# Nanobody substitutions against the toxin RelE

The target was the addiction module toxin RelE, from Bacteroidota.

Target sequence: MVIITKTTIEKYARRHTVAAEPLNTWYATAKAADWGHFPDVRNTFKSADYVGNNRIVFNIKGNDFRLIALVLFSTRTMFILWFGTHAEYDKINKLVGAKNIEYED

Starting nanobody, numbered sequentially along the chain: EVQLVESGGGLVQPGGSLRLSCAASGRTPSILFMGWFRQAPGQEREFVALILRKKGSKDYSDSAKGRFTISRDNAKNTVYLQMNSLKPEDTGVYFCAAGFKKNPSEDYWGQGTQVTVSS

Co-folded model of the target and the binder:
Amino acid sequence: MVIITKTTIEKYARRHTVAAEPLNTWYATAKAADWGHFPDVRNTFKSADYVGNNRIVFNIKGNDFRLIALVLFSTRTMFILWFGTHAEYDKINKLVGAKNIEYED
Amino acid sequence: EVQLVESGGGLVQPGGSLRLSCAASGRTPSILFMGWFRQAPGQEREFVALILRKKGSKDYSDSAKGRFTISRDNAKNTVYLQMNSLKPEDTGVYFCAAGFKKNPSEDYWGQGTQVTVSS
């Protein structure tokens, strides 16, 4: 997959040092993947969750952290939208909805 | 809604250069990125380069890095792919694509332009 961007992953890893290795592993695995539809994502990451509007939620370091990505299957591209703890995810999902989070360029 | 028109394909010798153009029309303010993909006969479509509309951040495939340059003219809603040091393995149909910020279930593709690198 084309991932926009690795710099965003590095930023999140610096803010959450305990998640740094799991984030880098996730990135390397997703970078190497070729996802044509959501079942391909689930074959790579069994706990991946499709939440609508091409948003997919990934578990990072078990259930400790969540990463939200916009995944455009036709172009094999994905955009890192949000990363945080499970508690932060529950808050933003209730207030905004994971499917409604926008990419900030 | 968005129409993509590619141009600039052709026949070129190894080591030669080509410049591809892709003009976007229609509802262009919703575009998140534009990019180039290519497909050789009997192969799957592969990523070449993309550029973000707002900040102009770029990404390249490993095969394109150092040889290809993506650029944009936002006033014309046009992206360019400058291809230098072309190799026979660069042969294929080059497609322009656009992805959207909202309702991203539909990406738009151009019709493609043929690039042939052969002696």

Every structure and binding outcome here came from prediction, and nothing was measured.

1. D107A, in CDR3, gave a better predicted binder than the starting design. The aspartate had rested against S74 and T75 in a target helix, hydrogen-bonding to T75, whereas alanine only grazed them. Removing a charge that is costly to shield from water may have outweighed the lost bond. The binder's L52 also gained contact with target I4, and its K55 a hydrogen bond to the backbone of target D105. This design became the parent.

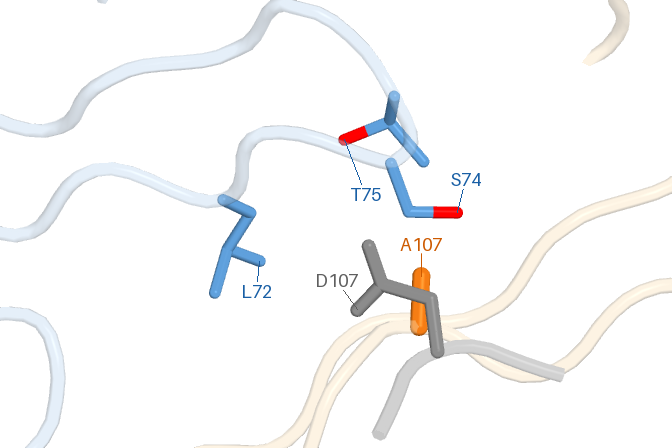
D107A near target L72, S74 and T75, with the old side chain gray, the new one orange and target residues blue. Only one of the repeated predictions is pictured each time, with dashes for its possible hydrogen bonds; the text follows the consensus of the predictions, so the two can differ.

2. L32Y in CDR1, together with L52I in CDR2, was predicted to destabilize the complex greatly. In the parent, L32 had lain against target F79 and Y103, and L52 against target I4, F79 and D105. The variant could not be placed reliably, so neither substitution could be singled out. The parent stayed.

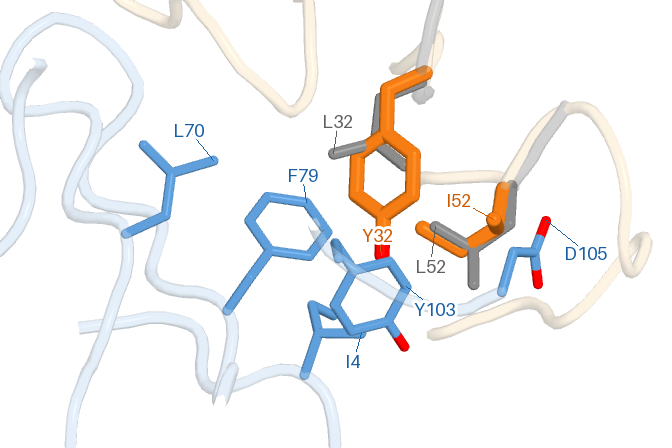
L32Y and L52I laid onto the parent's pose, with target I4, L70, F79, Y103 and D105.

3. Pairing L52I with R53N, also in CDR2, left predicted binding about the same. Isoleucine kept target F79 but lost I4 and D105, and asparagine gave up the arginine's faint contact with D105. Neither was kept, but the tolerance of L52I here pointed to L32Y as the likelier problem in design 2.

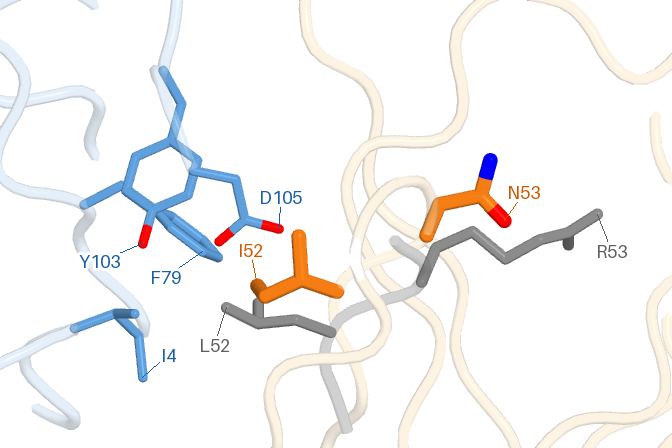
L52I and R53N beside target I4, F79, Y103 and D105.

4. The CDR3 substitutions K101R and P104L made a poorer predicted binder. The lysine had brushed target R55, E102 and Y103, and the proline had sat against target L70. With the variant's pose uncertain, contacts could not explain the decline, and both were dropped.

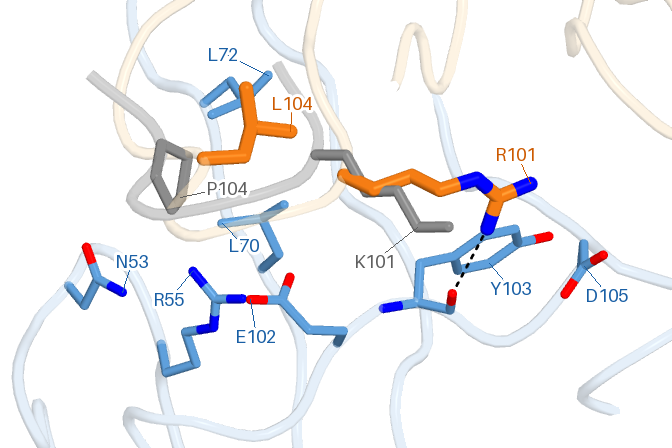
K101R and P104L among target N53, R55, L70, L72, E102, Y103 and D105.

5. K55S, in CDR2, was predicted to stabilize the complex. Both residues lay against D105, the last residue of the target chain, and hydrogen-bonded to it through their own backbone. The lysine side chain had bonded to the backbone of D105, while serine bonded to the aspartate's side chain. A short hydroxyl probably held this partner at less cost than a long, flexible lysine. The substitution was carried forward.

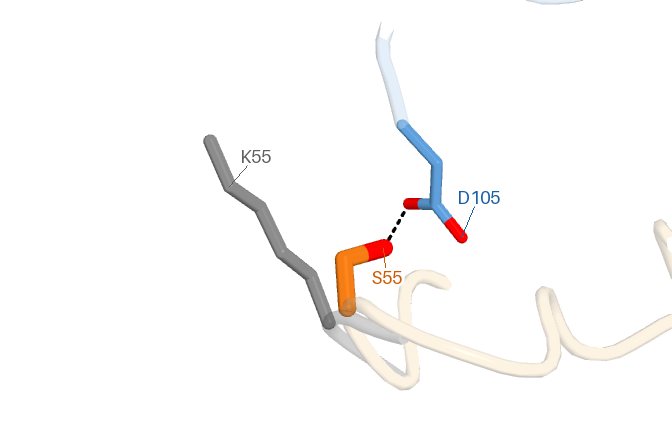
K55S next to target D105.

6. With P104Y in CDR3, the design was a poorer predicted binder. Proline had contacted target L70, while tyrosine spread across R55, L70 and L72 and hydrogen-bonded to target E102. These added contacts did not explain the outcome, and the parent kept its proline.

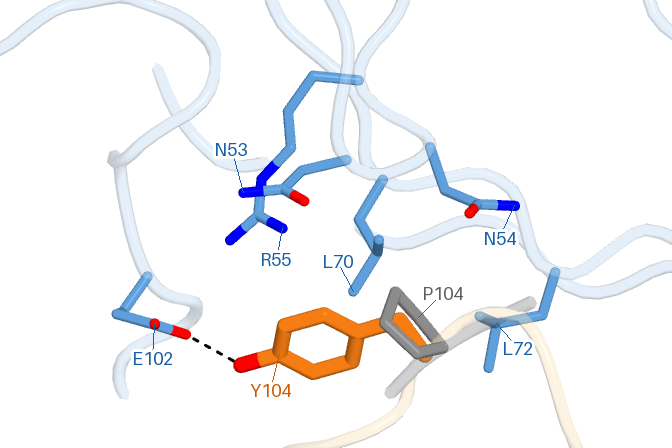
P104Y with target N53, N54, R55, L70, L72 and E102.

7. Combining L32I with P104Y produced a much poorer predicted binder. No dependable pose emerged to show what replaced the contacts of L32 with target F79 and Y103, or of P104 with target L70. Since P104Y alone had cost less, isoleucine probably added to the damage, perhaps because it branches closer to the backbone than leucine. The pair was discarded.

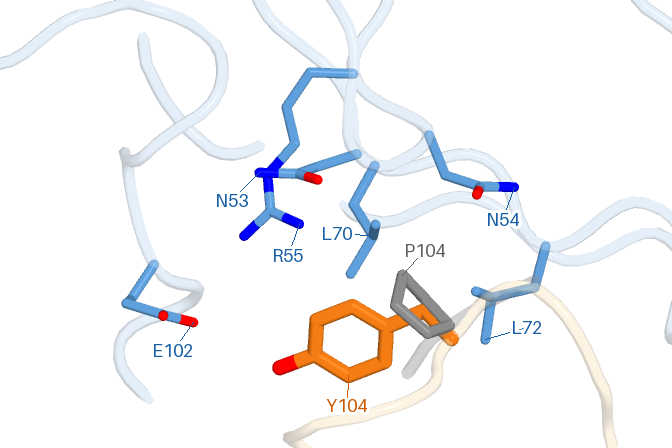
P104Y laid onto the parent's pose, with target N53, N54, R55, L70, L72 and E102.

8. K54R and S57Y, both in CDR2, together gave a better predicted binder. Arginine preserved the lysine's packing and backbone hydrogen bond with target D105. Serine had made no lasting contact, but tyrosine reached target I4 and T5. An aromatic ring covering the exposed end of that strand was a plausible source of the gain, though neither substitution was tested alone. Both entered the parent.

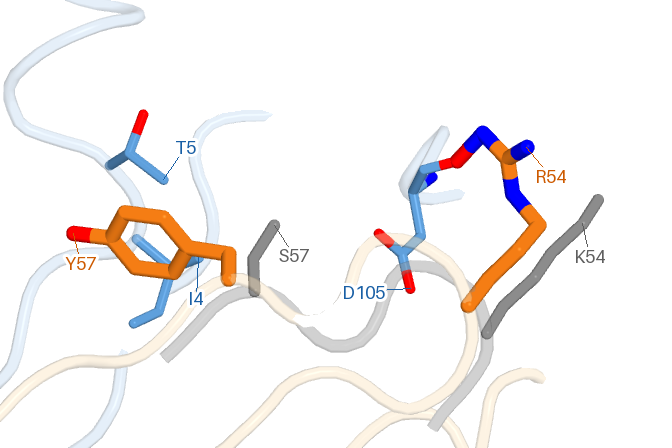
K54R and S57Y beside target I4, T5 and D105.

9. R53K made little difference to the predicted stability of the complex. Either basic side chain only skimmed target D105, suggesting that this CDR2 position contributed little. A new hydrogen bond from binder E106 to target S74 brought no evident benefit, and the arginine stayed.

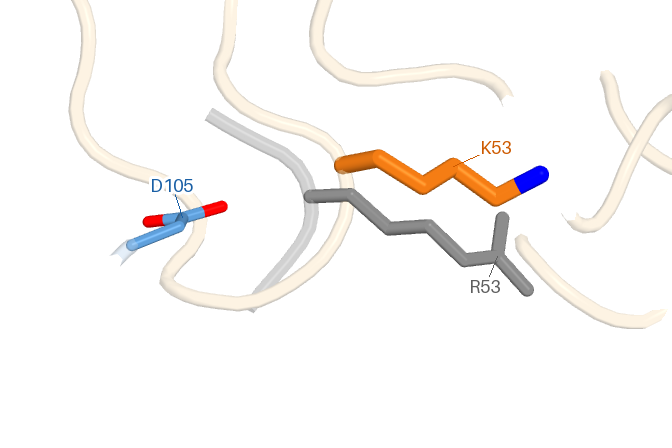
R53K near target D105.

10. P104F was likewise about neutral for predicted binding. In this parent, proline touched target L70 and L72, while phenylalanine touched only L72. Hydrogen bonds appeared from binder N103 to target N53 and from binder E106 to target S74, possibly offsetting the lost packing. The parent was unchanged.

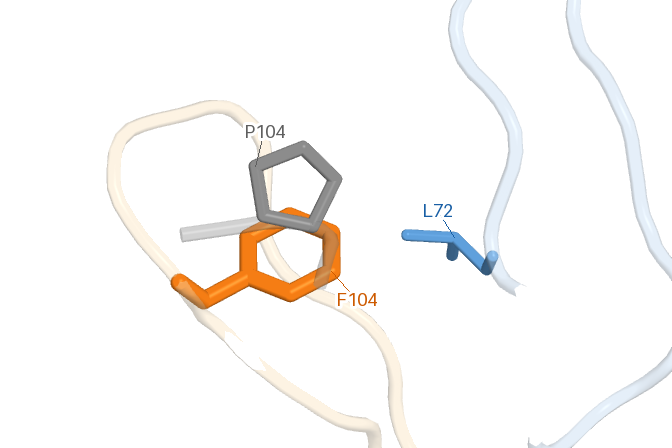
P104F beside target L72, with the old binder laid onto the new pose.

11. L32I with S55T was predicted to destabilize the complex severely. The pair disturbed both the leucine on target F79 and Y103 and the serine bonded to target D105, and the variant had no trustworthy pose. As in design 7, L32I accompanied a large loss, but it was not isolated. Neither substitution was retained.

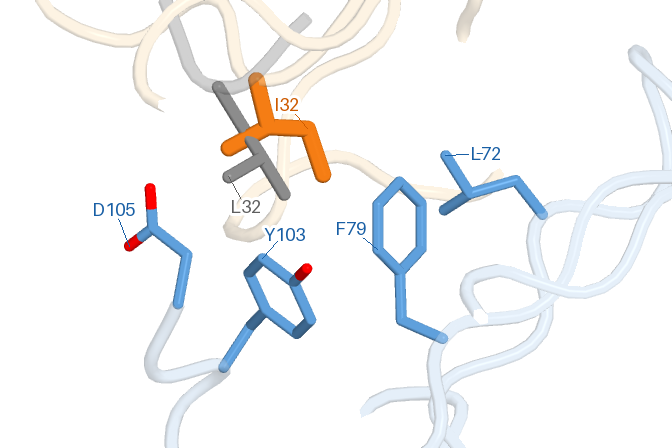
L32I with target L72, F79, Y103 and D105.

12. On its own, S55T yielded a poorer predicted binder. Threonine still touched target D105 but lost the serine's backbone and side-chain hydrogen bonds. The binder's R54 also lost its backbone bond to D105, and L52 its packing there. The extra methyl group, branching near the backbone, may have distorted this stretch of CDR2. Serine stayed, and the milder loss than in design 11 again implicated L32I.

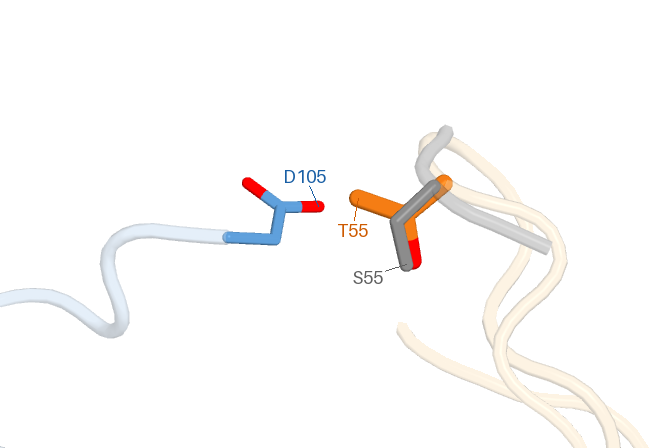
S55T next to target D105.

13. L50D, in CDR2, was predicted to destabilize the complex sharply. Leucine had packed against I4 on a target strand, and a carboxylate would be a poor partner for that nonpolar side chain. This remained an inference, because the variant's pose was unreliable. The parent kept L50.

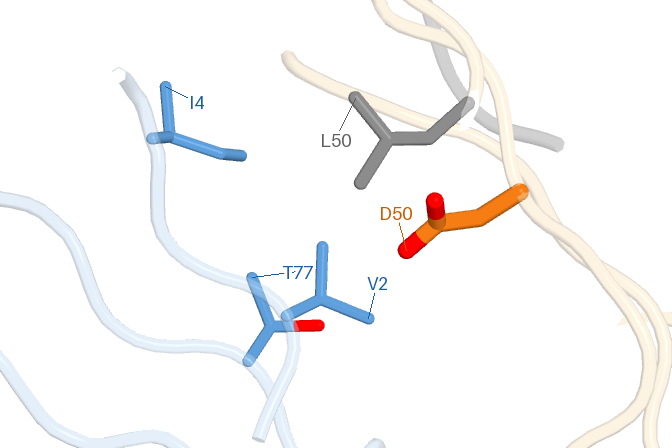
L50D near target V2, I4 and T77.

14. A far poorer predicted binder came from L32P. Leucine had covered target F79 and Y103, but proline made no persistent contact, and binder Y57 lost target I4 as well. Proline probably lacked the reach to fill the site and may have bent CDR1. It was not adopted.

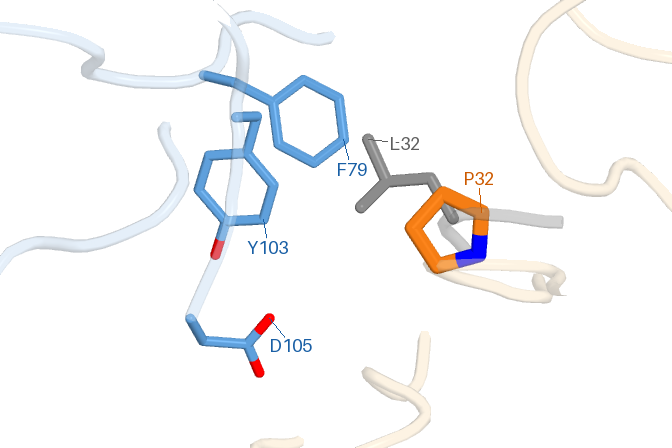
L32P with target F79, Y103 and D105.

15. G99V and P104Y, both in CDR3, were together predicted to stabilize the complex. Glycine had made no stable contact, whereas valine packed against target L72, which binder F33 ceased to touch. Tyrosine kept the proline's contacts with target L70 and L72 and added a hydrogen bond to target E102. Given design 6, the tyrosine may have needed the valine's support, or valine may have supplied the gain itself. The parent had also changed since then, so the credit could not be divided. Both were carried forward.

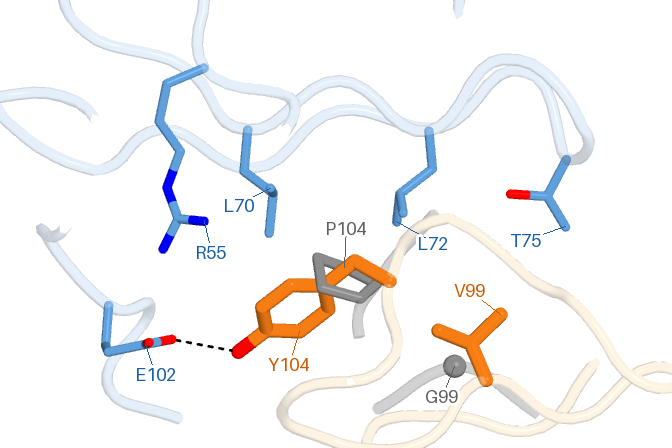
G99V and P104Y among target R55, L70, L72, T75 and E102.

16. L32F made a better predicted binder. In this parent, leucine contacted only target F79, while phenylalanine spanned L70, F79 and Y103. A broad, nonpolar ring seemed to fill this hydrophobic and aromatic patch more completely. Binder D59 also came against target I4, and binder Y104 against target N54. This design became the parent.

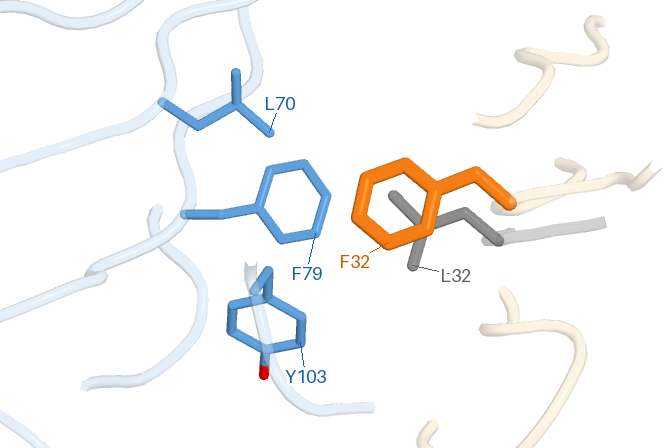
L32F against target L70, F79 and Y103.

17. F32Y was predicted to destabilize the complex strongly. Tyrosine kept target F79 and Y103 and hydrogen-bonded to the backbone of Y103, but lost L70. Binder L52 shifted from target F79 to I4, S55 and Y57 lost their packing on target D105 and I4, and binder Y104 gained target R55. Accommodating the hydroxyl apparently displaced the ring and disturbed CDR2, consistent with design 2. Phenylalanine stayed.

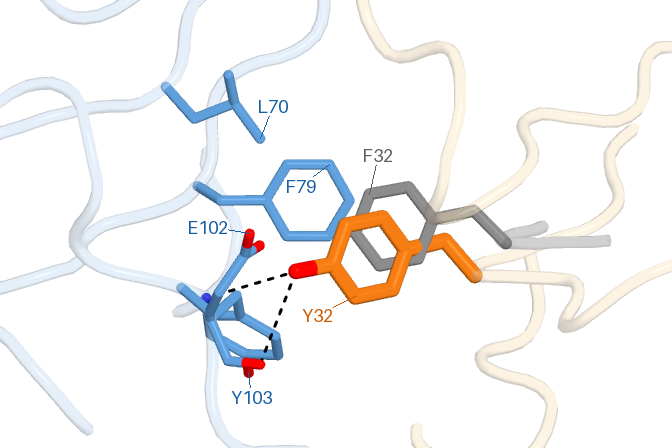
F32Y with target L70, F79, E102 and Y103.

Design 16 was the best overall, carrying L32F, K54R, S55 from K55S, S57Y, G99V, P104Y and D107A. It was a far better predicted binder than the starting nanobody, with a confidently modelled interface.

Its sequence: EVQLVESGGGLVQPGGSLRLSCAASGRTPSIFFMGWFRQAPGQEREFVALILRRSGYKDYSDSAKGRFTISRDNAKNTVYLQMNSLKPEDTGVYFCAAVFKKNYSEAYWGQGTQVTVSS

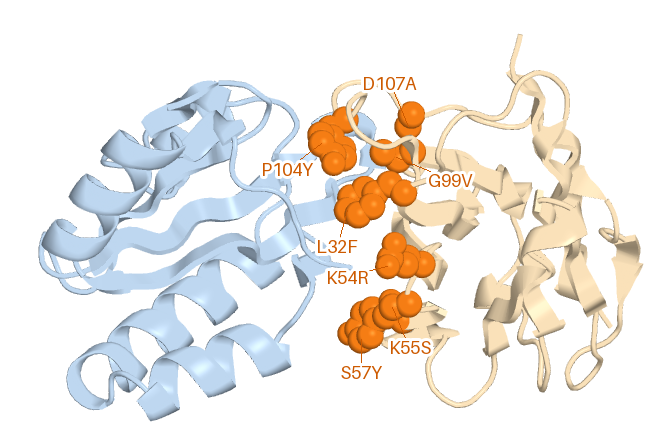
The final complex, with the target pale blue, the binder pale orange and side chains that differ from the start as orange spheres.

The predictions favored a binder that covered the target's nonpolar strand residues and held its terminal D105. Binder position 32 did best with phenylalanine against target L70, F79 and Y103, with F33 and L52 also on F79. Binder L50 and Y57 covered target I4, and V99 with Y104 covered target L72, although that tyrosine helped only as part of the pair. The framework added F47 on target V2, and F37 and W109 on target T75.

At target D105, the models favored backbone hydrogen bonds from binder positions 54 and 55, with a small, unbranched serine at 55. Near target S74 and T75, they preferred alanine to aspartate at binder position 107. They disfavored tyrosine, proline and probably isoleucine at binder position 32, aspartate at 50 and threonine at 55. An extra hydrogen bond was no guarantee of better predicted binding, especially when it came at the expense of surrounding packing.